# A nanobody against a DUF3572 family protein

The target was a DUF3572 family protein from Sphingosinicellaceae, possibly a single domain of it. Its binding site comprised a helical face and the loops beside it.

Target sequence: MGQGGHERTAPPAEGAANEAWDVLMLRALAVIVAEEHLRSRFLALTGYTPHDLVARAGRPDLRHAVADFLAGHEPDLRFVAARLGLEPRRLCAPC

The binder was a nanobody of 119 residues, numbered sequentially along the chain and not by an antibody scheme.

Starting sequence: QVKLQESGGGLVQPGESLTLSCAVSVRLPNILLSGWYRQAPGKQREMVASISSEGTTKYLDSVKGRFTVSRDNTKNTVKLQMNSLKPEDTAIYYCNAVGTYDGILGEYWGQGTQVTVSS

Here is the predicted structure of the unmutated complex.
């Protein structure tokens, strides 16, 4: 028996097919920051300050924080994925 | 506001070179990632080259050794040197940047420039 549909290529969304995870997390952070309600929840959950979003945006710890944020709340994951034109799984494999 | 403007596209013969430039209309004090994407008719958009704030570059496998992404001294311009062009490089090329402006992280795209390599 072959593997199920989870491993099949989904129809492409507007994003680039070859984008690396670190690029996607940075682009996702830009979406989160742009939406006031997501930005507020992100800061509250992670403990970062608004200054950190400017000063630390390119750091690995912030990319991991984005991944954890998206994995922890499906409506936010779906919102960010839609804005990037991607399937939610591209931003959160265990989802 | 922030605008990205591509230039340098055009029609060339196989084996020739082009340099694409992307000018940013205002200085972004903290560009974290910039680069080039391309899309041919009927194909998915693909990332061609990126350059990080630390100078780390990444390339699409099919362009490695032929294309070079760089940032100029002012960091207001990102360039893509395209050598040994092939018909399969024909596409609209888009400049992209992720950075901060007025204390807010954002993503910005140019409108695209056509590159056509005749067969």
């Amino acid at each position: 028996m072959g593997q199920g549909g989870h491993e099949r290529t989904a129809p492409p969304a507007e994003g680039a097919a070859n984008e690396a995870w670190d690029v996607l997390m940075l682009r996702a952070l830009a979406v989160i920051v742009a939406e006031e309600h997501l930005r507020s929840r992100f800061l509250a959950l992670t403990g970062y300050t608004p200054h950190d979003l400017v000063a630390r945006a390119g750091r690995p710890d912030l990319r991991h924080a984005v991944a954890d944020f998206l994995a922890g709340h499906e409506p936010d994951l779906r919102f960010v994925a839609a804005r990037l034109g991607l399937e939610p799984r591209r931003l959160c494999a265990p989802c | 506001q922030v605008k990205l403007q591509e230039s340098g596209g055009g029609l060339v013969q196989p084996g020739e070179s082009l340099t694409l430039s992307c000018a940013v209309s205002v200085r972004l004090p903290n560009i974290l990632l910039s680069g080039w994407y391309r899309q041919a008719p009927g194909k998915q958009r693909e990332m061609v080259a990126s350059i990080s704030s630390e100078g780390t570059t990444k390339y699409l496998d099919s362009v490695k050794g032929r294309f070079t992404v760089s940032r100029d001294n002012t960091k207001n311009t990102v360039k893509l040197q395209m050598n040994s062009l092939k018909p399969e490089d024909t596409a609209i090329y888009y400049c992209n940047a992720v950075g901060t402006y007025d204390g807010i992280l954002g993503e910005y795209w140019g409108q695209g420039t056509q590159v056509t390599v005749s067969s």

All structures and effects described here were computed, and none was measured by experiment. Each candidate carried one mutation in the nanobody and was compared with the best design so far.

At the outset, the binder's CDR1 and CDR3 loops lay against the target's Val23, Leu26, Arg27, Leu29, Ala30, Val33, Val54 and Ala57. Its framework met target Asn18 and Glu19, and Lys58 in its CDR2 formed a salt bridge with target Asp22.

## CDR1 and CDR3 on the helical face

Introducing valine in place of Leu33 was predicted to raise binding to the target. The leucine had packed against target Val23 and Leu26, whereas the valine kept only Leu26 and the pose shifted. The shorter side chain may have let the nanobody settle more comfortably, though the contacts alone did not explain the gain. This candidate became the best design so far.

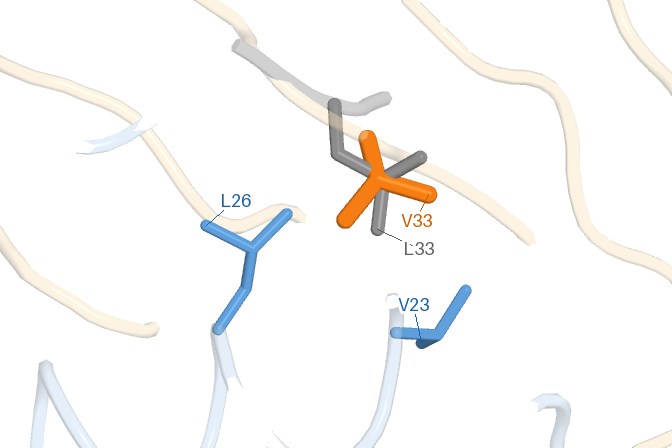
Valine (orange) in place of the binder's Leu33 (gray), with target Val23 and Leu26 (blue). These views use one predicted model apiece and draw its polar contacts as dashes; the text follows the consensus of the predictions, so the two can differ.

With tyrosine in place of Gly106, the next candidate was expected to bind more weakly. Like the glycine, the ring only grazed target Ala30. Elsewhere, binder Gln39 gained a hydrogen bond to target Glu14, and binder Leu60 left target Asn18. The added bulk found no packing partner, and the loop may have missed glycine's backbone freedom.

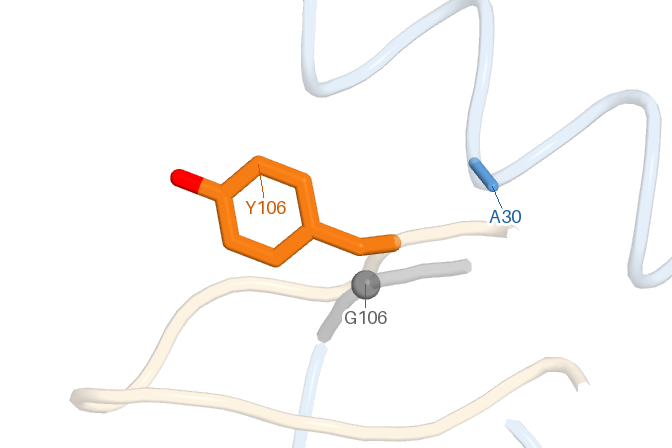
Tyrosine in place of Gly106, beside target Ala30.

Methionine in place of Leu105 was thought to leave the nanobody less able to bind. The leucine had rested on target Leu29, Ala30 and Ala57; methionine traded Ala57 for target Val33. The pose shifted, with binder Leu32 and Val98 coming off target Leu26 and binder Leu60 off target Asn18. Leucine's compact, branched shape seemed to suit this nonpolar patch better.

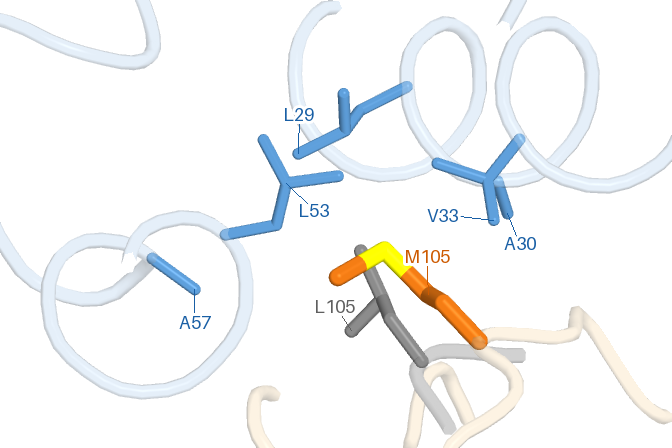
Methionine in place of Leu105, with target Leu29, Ala30, Val33 and Ala57.

With isoleucine in place of Gly103, modelled binding deteriorated. Both residues made only glancing contact with target Val54, so the new hydrophobic group bought no packing. Its branching close to the backbone may also have restricted the CDR3 loop.

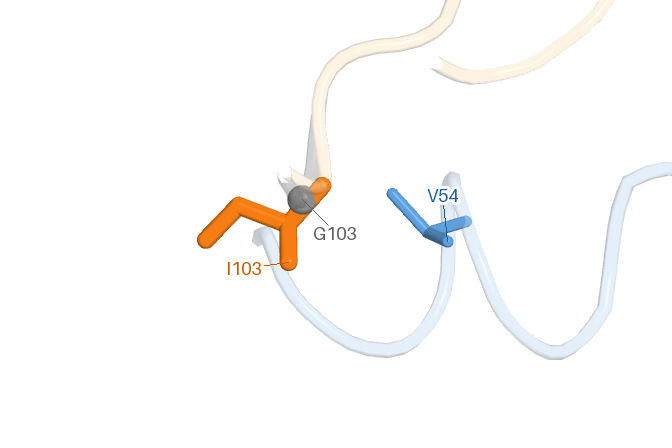
Isoleucine in place of Gly103, near target Val54.

## Around the target's Arg27 and Leu26

Introducing aspartate in place of Glu107 was predicted to raise binding greatly. Both acids packed against target Arg27 and formed a salt bridge with it. With aspartate, however, binder Tyr37 and Asn96 also hydrogen-bonded to that arginine, and binder Trp109 packed against it. The shorter acid plausibly held Arg27 within reach of these partners. That apparently outweighed binder Val33 and Val98 loosening from target Leu26, and binder Leu60 from target Asn18. The mutation was carried forward alongside Val33.

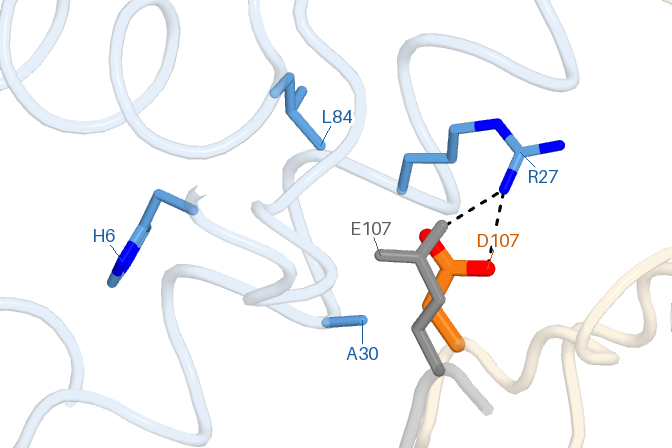
Aspartate in place of Glu107, with target Arg27 and Ala30.

One would have expected the candidate with aspartate in place of Leu32 to bind more weakly. The leucine had packed on target Leu26, Ala57 and Gly58, all of which the aspartate merely brushed. A short, charged side chain was probably a poor match for a surface offering no opposite charge.

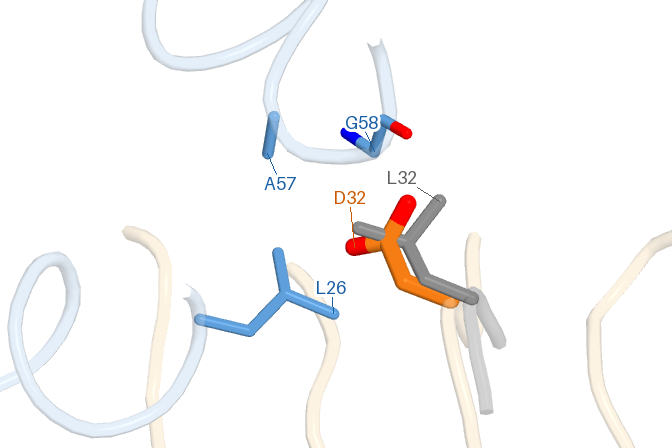
Aspartate in place of Leu32, facing target Leu26, Ala57 and Gly58.

Phenylalanine in place of Leu32 was thought to leave the nanobody about as able to bind as before. The ring kept target Ala57 and Gly58 but gave up Leu26. Together with the aspartate result, this suggested that nonpolar bulk mattered more here than exact shape. Leucine was retained.

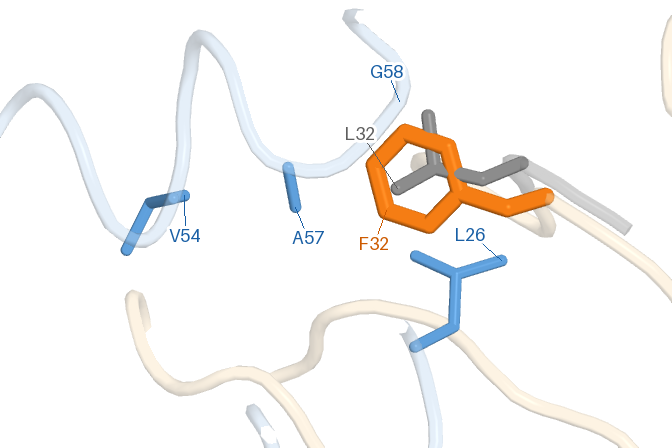
Phenylalanine in place of Leu32, with target Leu26, Ala57 and Gly58.

For threonine in place of Val98, predicted binding deteriorated sharply. The valine had only skirted target Leu26 and Arg27, while the threonine packed on Leu26, as did binder Leu105. Added contacts could not explain such a loss. One possibility was the cost of burying a hydroxyl where a methyl group had been.

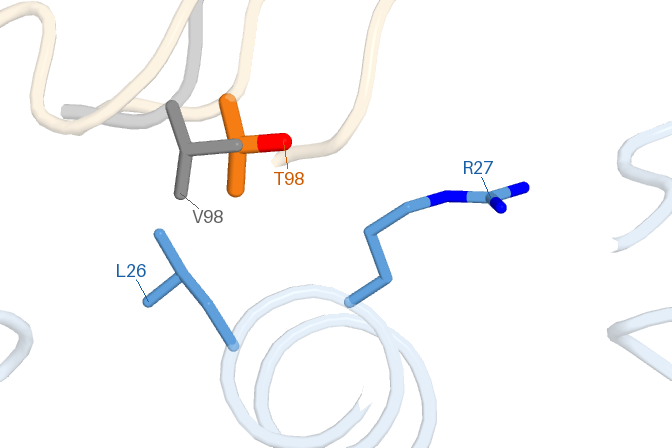
Threonine in place of Val98, beside target Leu26 and Arg27.

Introducing glycine in place of Asp107 was predicted to lower binding greatly. The salt bridge and packing with target Arg27 vanished, leaving faint contact with target Pro12 and Ala30. Binder Trp109 also left Arg27, and binder Arg45 lost its backbone hydrogen bond with target Ala17. New packing of binder Lys58 on target Ala20 and binder Val98 on Arg27 evidently could not replace the acid.

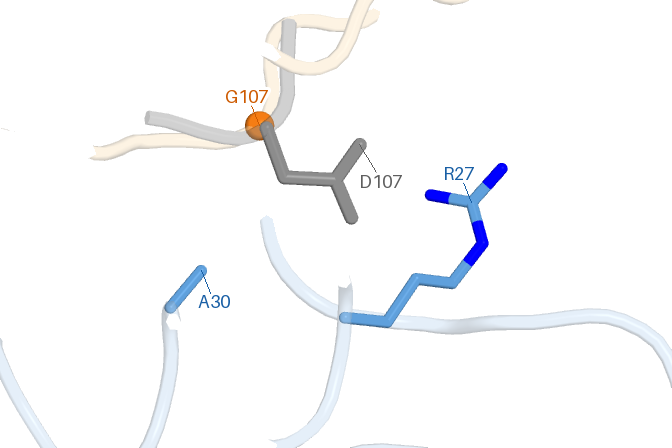
Glycine in place of Asp107, with target Arg27 and Ala30.

## Along the CDR3 loop

The candidate with isoleucine in place of Gly106 was expected to bind far more weakly. Contact with target Ala30 stayed marginal, and binder Val98 gained packing on target Leu26. These contacts did not account for the drop, which, as with tyrosine, may have arisen within the loop itself.

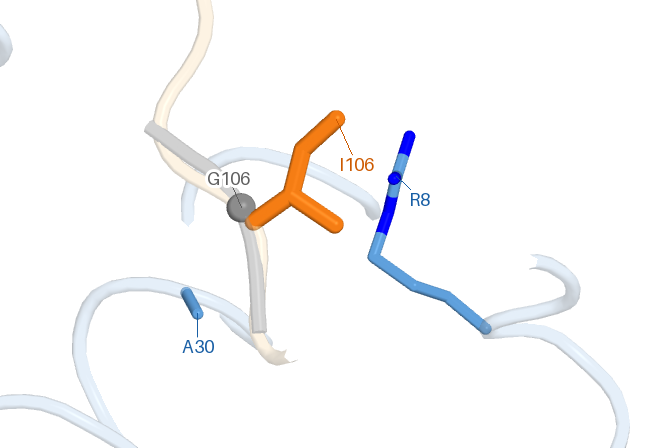
Isoleucine in place of Gly106, with target Arg8 and Ala30.

Glutamate in place of Asn96 was thought to leave the nanobody less able to bind. The asparagine had hydrogen-bonded to target Arg27, but the glutamate scarcely reached it despite its complementary charge. The bonds from binder Tyr37 to Arg27 and from binder Arg45 to target Ala17 also went, although binder Met47 and Val98 gained packing on target Glu19 and Leu26, respectively. Geometry around the arginine appeared to count for more than extra negative charge.

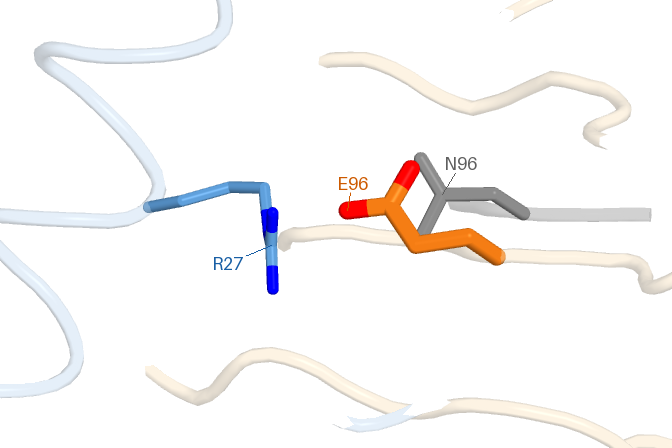
Glutamate in place of Asn96, near target Arg27.

With proline in place of Gly103, modelled binding fell steeply. The light contact with target Val54 disappeared and the pose shifted. Binder Ile104 reached target Pro50 and binder Val98 reached target Leu26, but the hydrogen bonds from binder Tyr37 and Asn96 to target Arg27 were lost, as was that from binder Arg45 to target Ala17. Proline's rigid ring probably forced the loop into a less suitable shape.

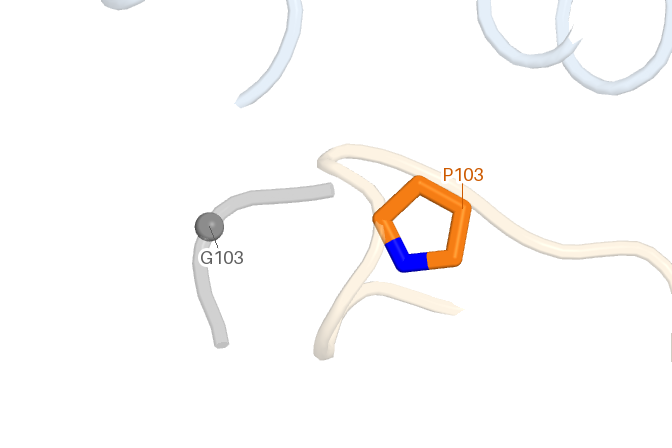
Proline in place of Gly103, with the previous binder laid onto the new pose.

Introducing serine in place of Thr100 was predicted to lower binding. Both residues packed on target Val54, though serine had one methyl group fewer to offer. Binder Val33 and Val98 gained contact with target Leu26, while binder Tyr37 and Asn96 lost their hydrogen bonds to target Arg27. The methyl may have helped to seat the loop.

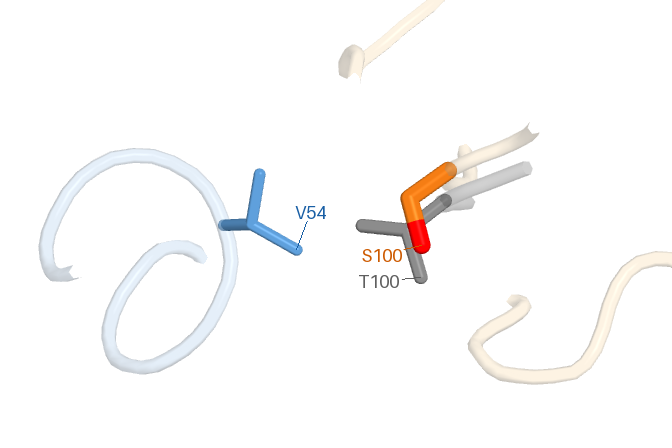
Serine in place of Thr100, against target Val54.

## CDR2 and CDR3 across the site

One would have expected the candidate with phenylalanine in place of Lys58 to bind more weakly. In the best design so far, the lysine only brushed target Ala20 and Asp22; the ring instead brushed target Asn18. Binder Met47 gained packing on target Glu19 and Val23, and binder Val33 on target Leu26, but binder Tyr37 and Asn96 again let go of target Arg27. Removing a positive charge near Asp22 may have added to the cost.

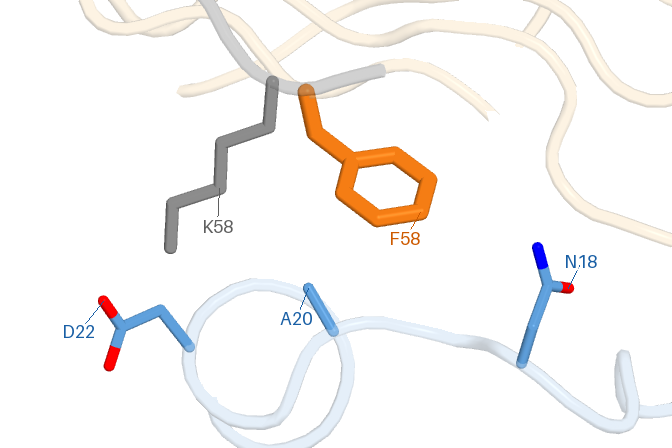
Phenylalanine in place of Lys58, with target Asn18, Ala20 and Asp22.

Tyrosine in place of Leu105 was thought to leave the nanobody much less able to bind. It kept target Leu29 and Ala30, exchanged Ala57 for target Val33 and Leu53, and hydrogen-bonded to the Leu53 backbone. Binder Val33 and Val98 gained target Leu26, but binder Thr100 came off target Val54. Like methionine, the ring reached further at the expense of Ala57, suggesting that fit mattered more than reach.

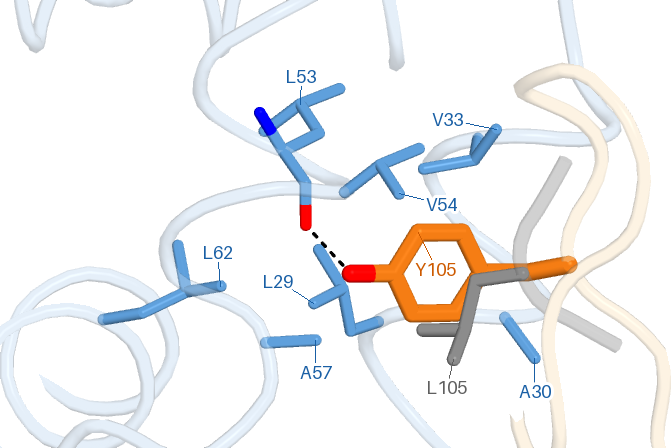
Tyrosine in place of Leu105, among target Leu29, Ala30, Val33, Leu53 and Ala57.

For alanine in place of Gly106, predicted binding deteriorated sharply. The slight touch on target Ala30 was unchanged, so the contacts offered no explanation. That even a methyl group was costly suggested a backbone shape that only glycine adopts easily, consistent with the tyrosine and isoleucine results.

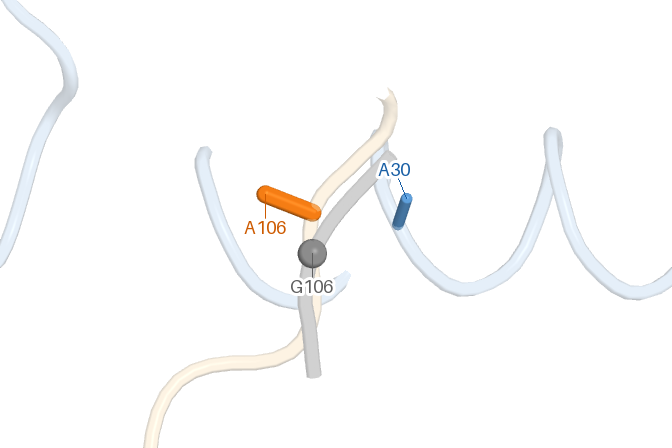
Alanine in place of Gly106, beside target Ala30.

Introducing arginine in place of Tyr101 was predicted to lower binding. Neither residue made lasting contact with the target, yet the pose shifted. Binder Val98 gained target Leu26, while binder Tyr37 and Asn96 lost their hydrogen bonds to target Arg27. The tyrosine may have contributed indirectly by supporting the loop.

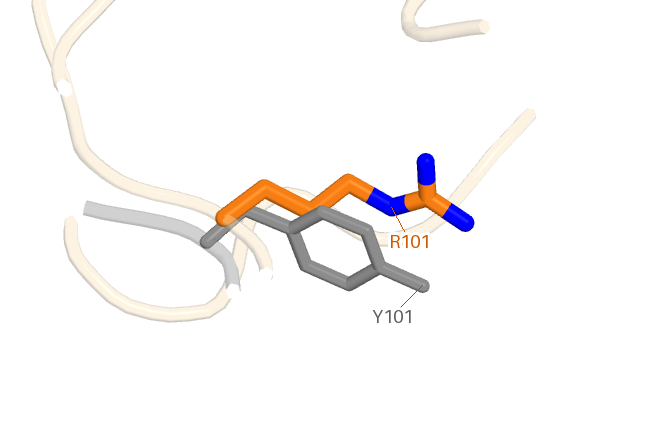
Arginine in place of the binder's Tyr101.

The candidate with arginine in place of Lys58 was expected to bind more tightly. Where the lysine had hardly touched target Ala20 and Asp22, the arginine packed on the first and formed a salt bridge with the second. Binder Gln44 also gained a hydrogen bond to the backbone of target Gly15. Arginine's longer reach and broad charged tip probably made the pairing easier to hold. This became the best design so far.

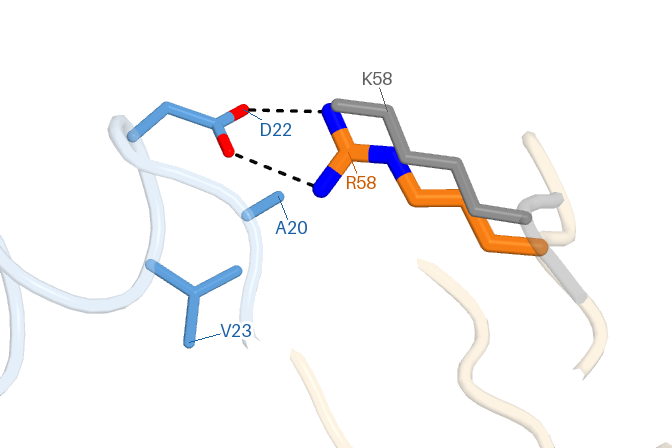
Arginine in place of Lys58, with target Ala20, Asp22 and Val23.

Arginine in place of Asp107 was thought to leave the nanobody far less able to bind. The salt bridge with target Arg27 was gone, and the nanobody adopted a different pose in which the new arginine just grazed target Val54. Two positive charges set face to face had most likely repelled each other.

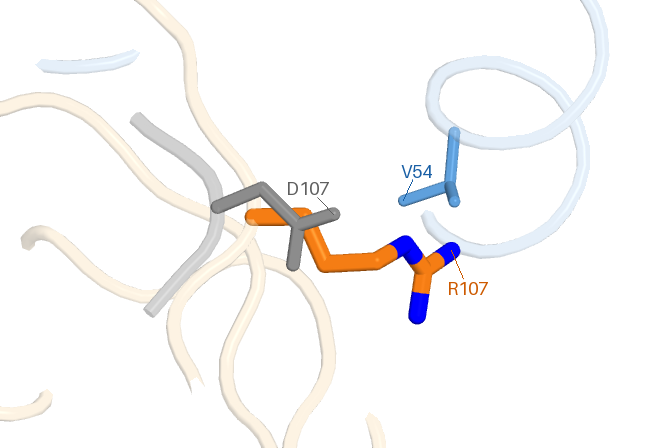
Arginine in place of Asp107 near target Val54, with the previous binder laid onto the new pose.

## The interface as a whole

The best design overall carried valine in place of Leu33, arginine in place of Lys58 and aspartate in place of Glu107. It was predicted to bind far better than the starting nanobody, and its interface was modelled with confidence.

Final sequence: QVKLQESGGGLVQPGESLTLSCAVSVRLPNILVSGWYRQAPGKQREMVASISSEGTTRYLDSVKGRFTVSRDNTKNTVKLQMNSLKPEDTAIYYCNAVGTYDGILGDYWGQGTQVTVSS

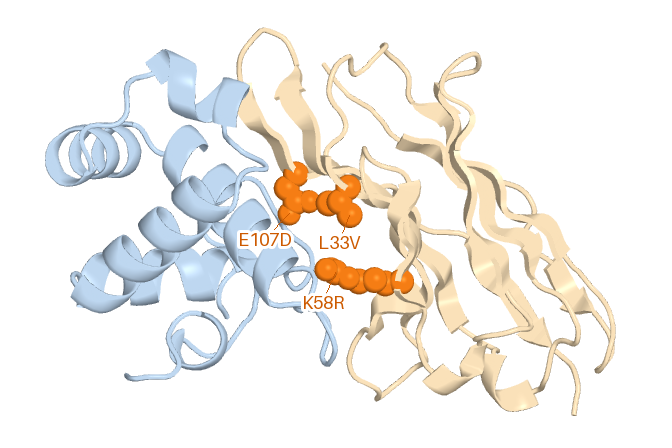
The final complex, with the target in pale blue, the binder in pale orange and the mutated side chains as orange spheres.

The predictions favored a binder organized around target Arg27, with a short acid at binder position 107, hydrogen bonds from Tyr37 and Asn96, and packing from Trp109. They also favored arginine at binder position 58 to pair with target Asp22. The nanobody's framework residues Tyr37, Gln39, Gln44, Arg45 and Met47 held the target loop from Ala13 to Glu19, though none was varied.

On the nonpolar face, the models preferred leucine at binder position 105 against target Leu29, Ala30 and Ala57, and leucine or phenylalanine at 32 against target Ala57 and Gly58. They favored the binder's Thr100 on target Val54, and valine at binder positions 33 and 98, the former ending up on target Val23.

The predictions argued against replacing the binder's Gly103, Gly106 or Tyr101, however little these touched the target. They also disfavored removing or reversing the charge at 107, adding an acid at 32 or 96, and putting a longer side chain at 105. Extra packing on target Leu26 did not compensate in any candidate that lost hydrogen bonds to target Arg27.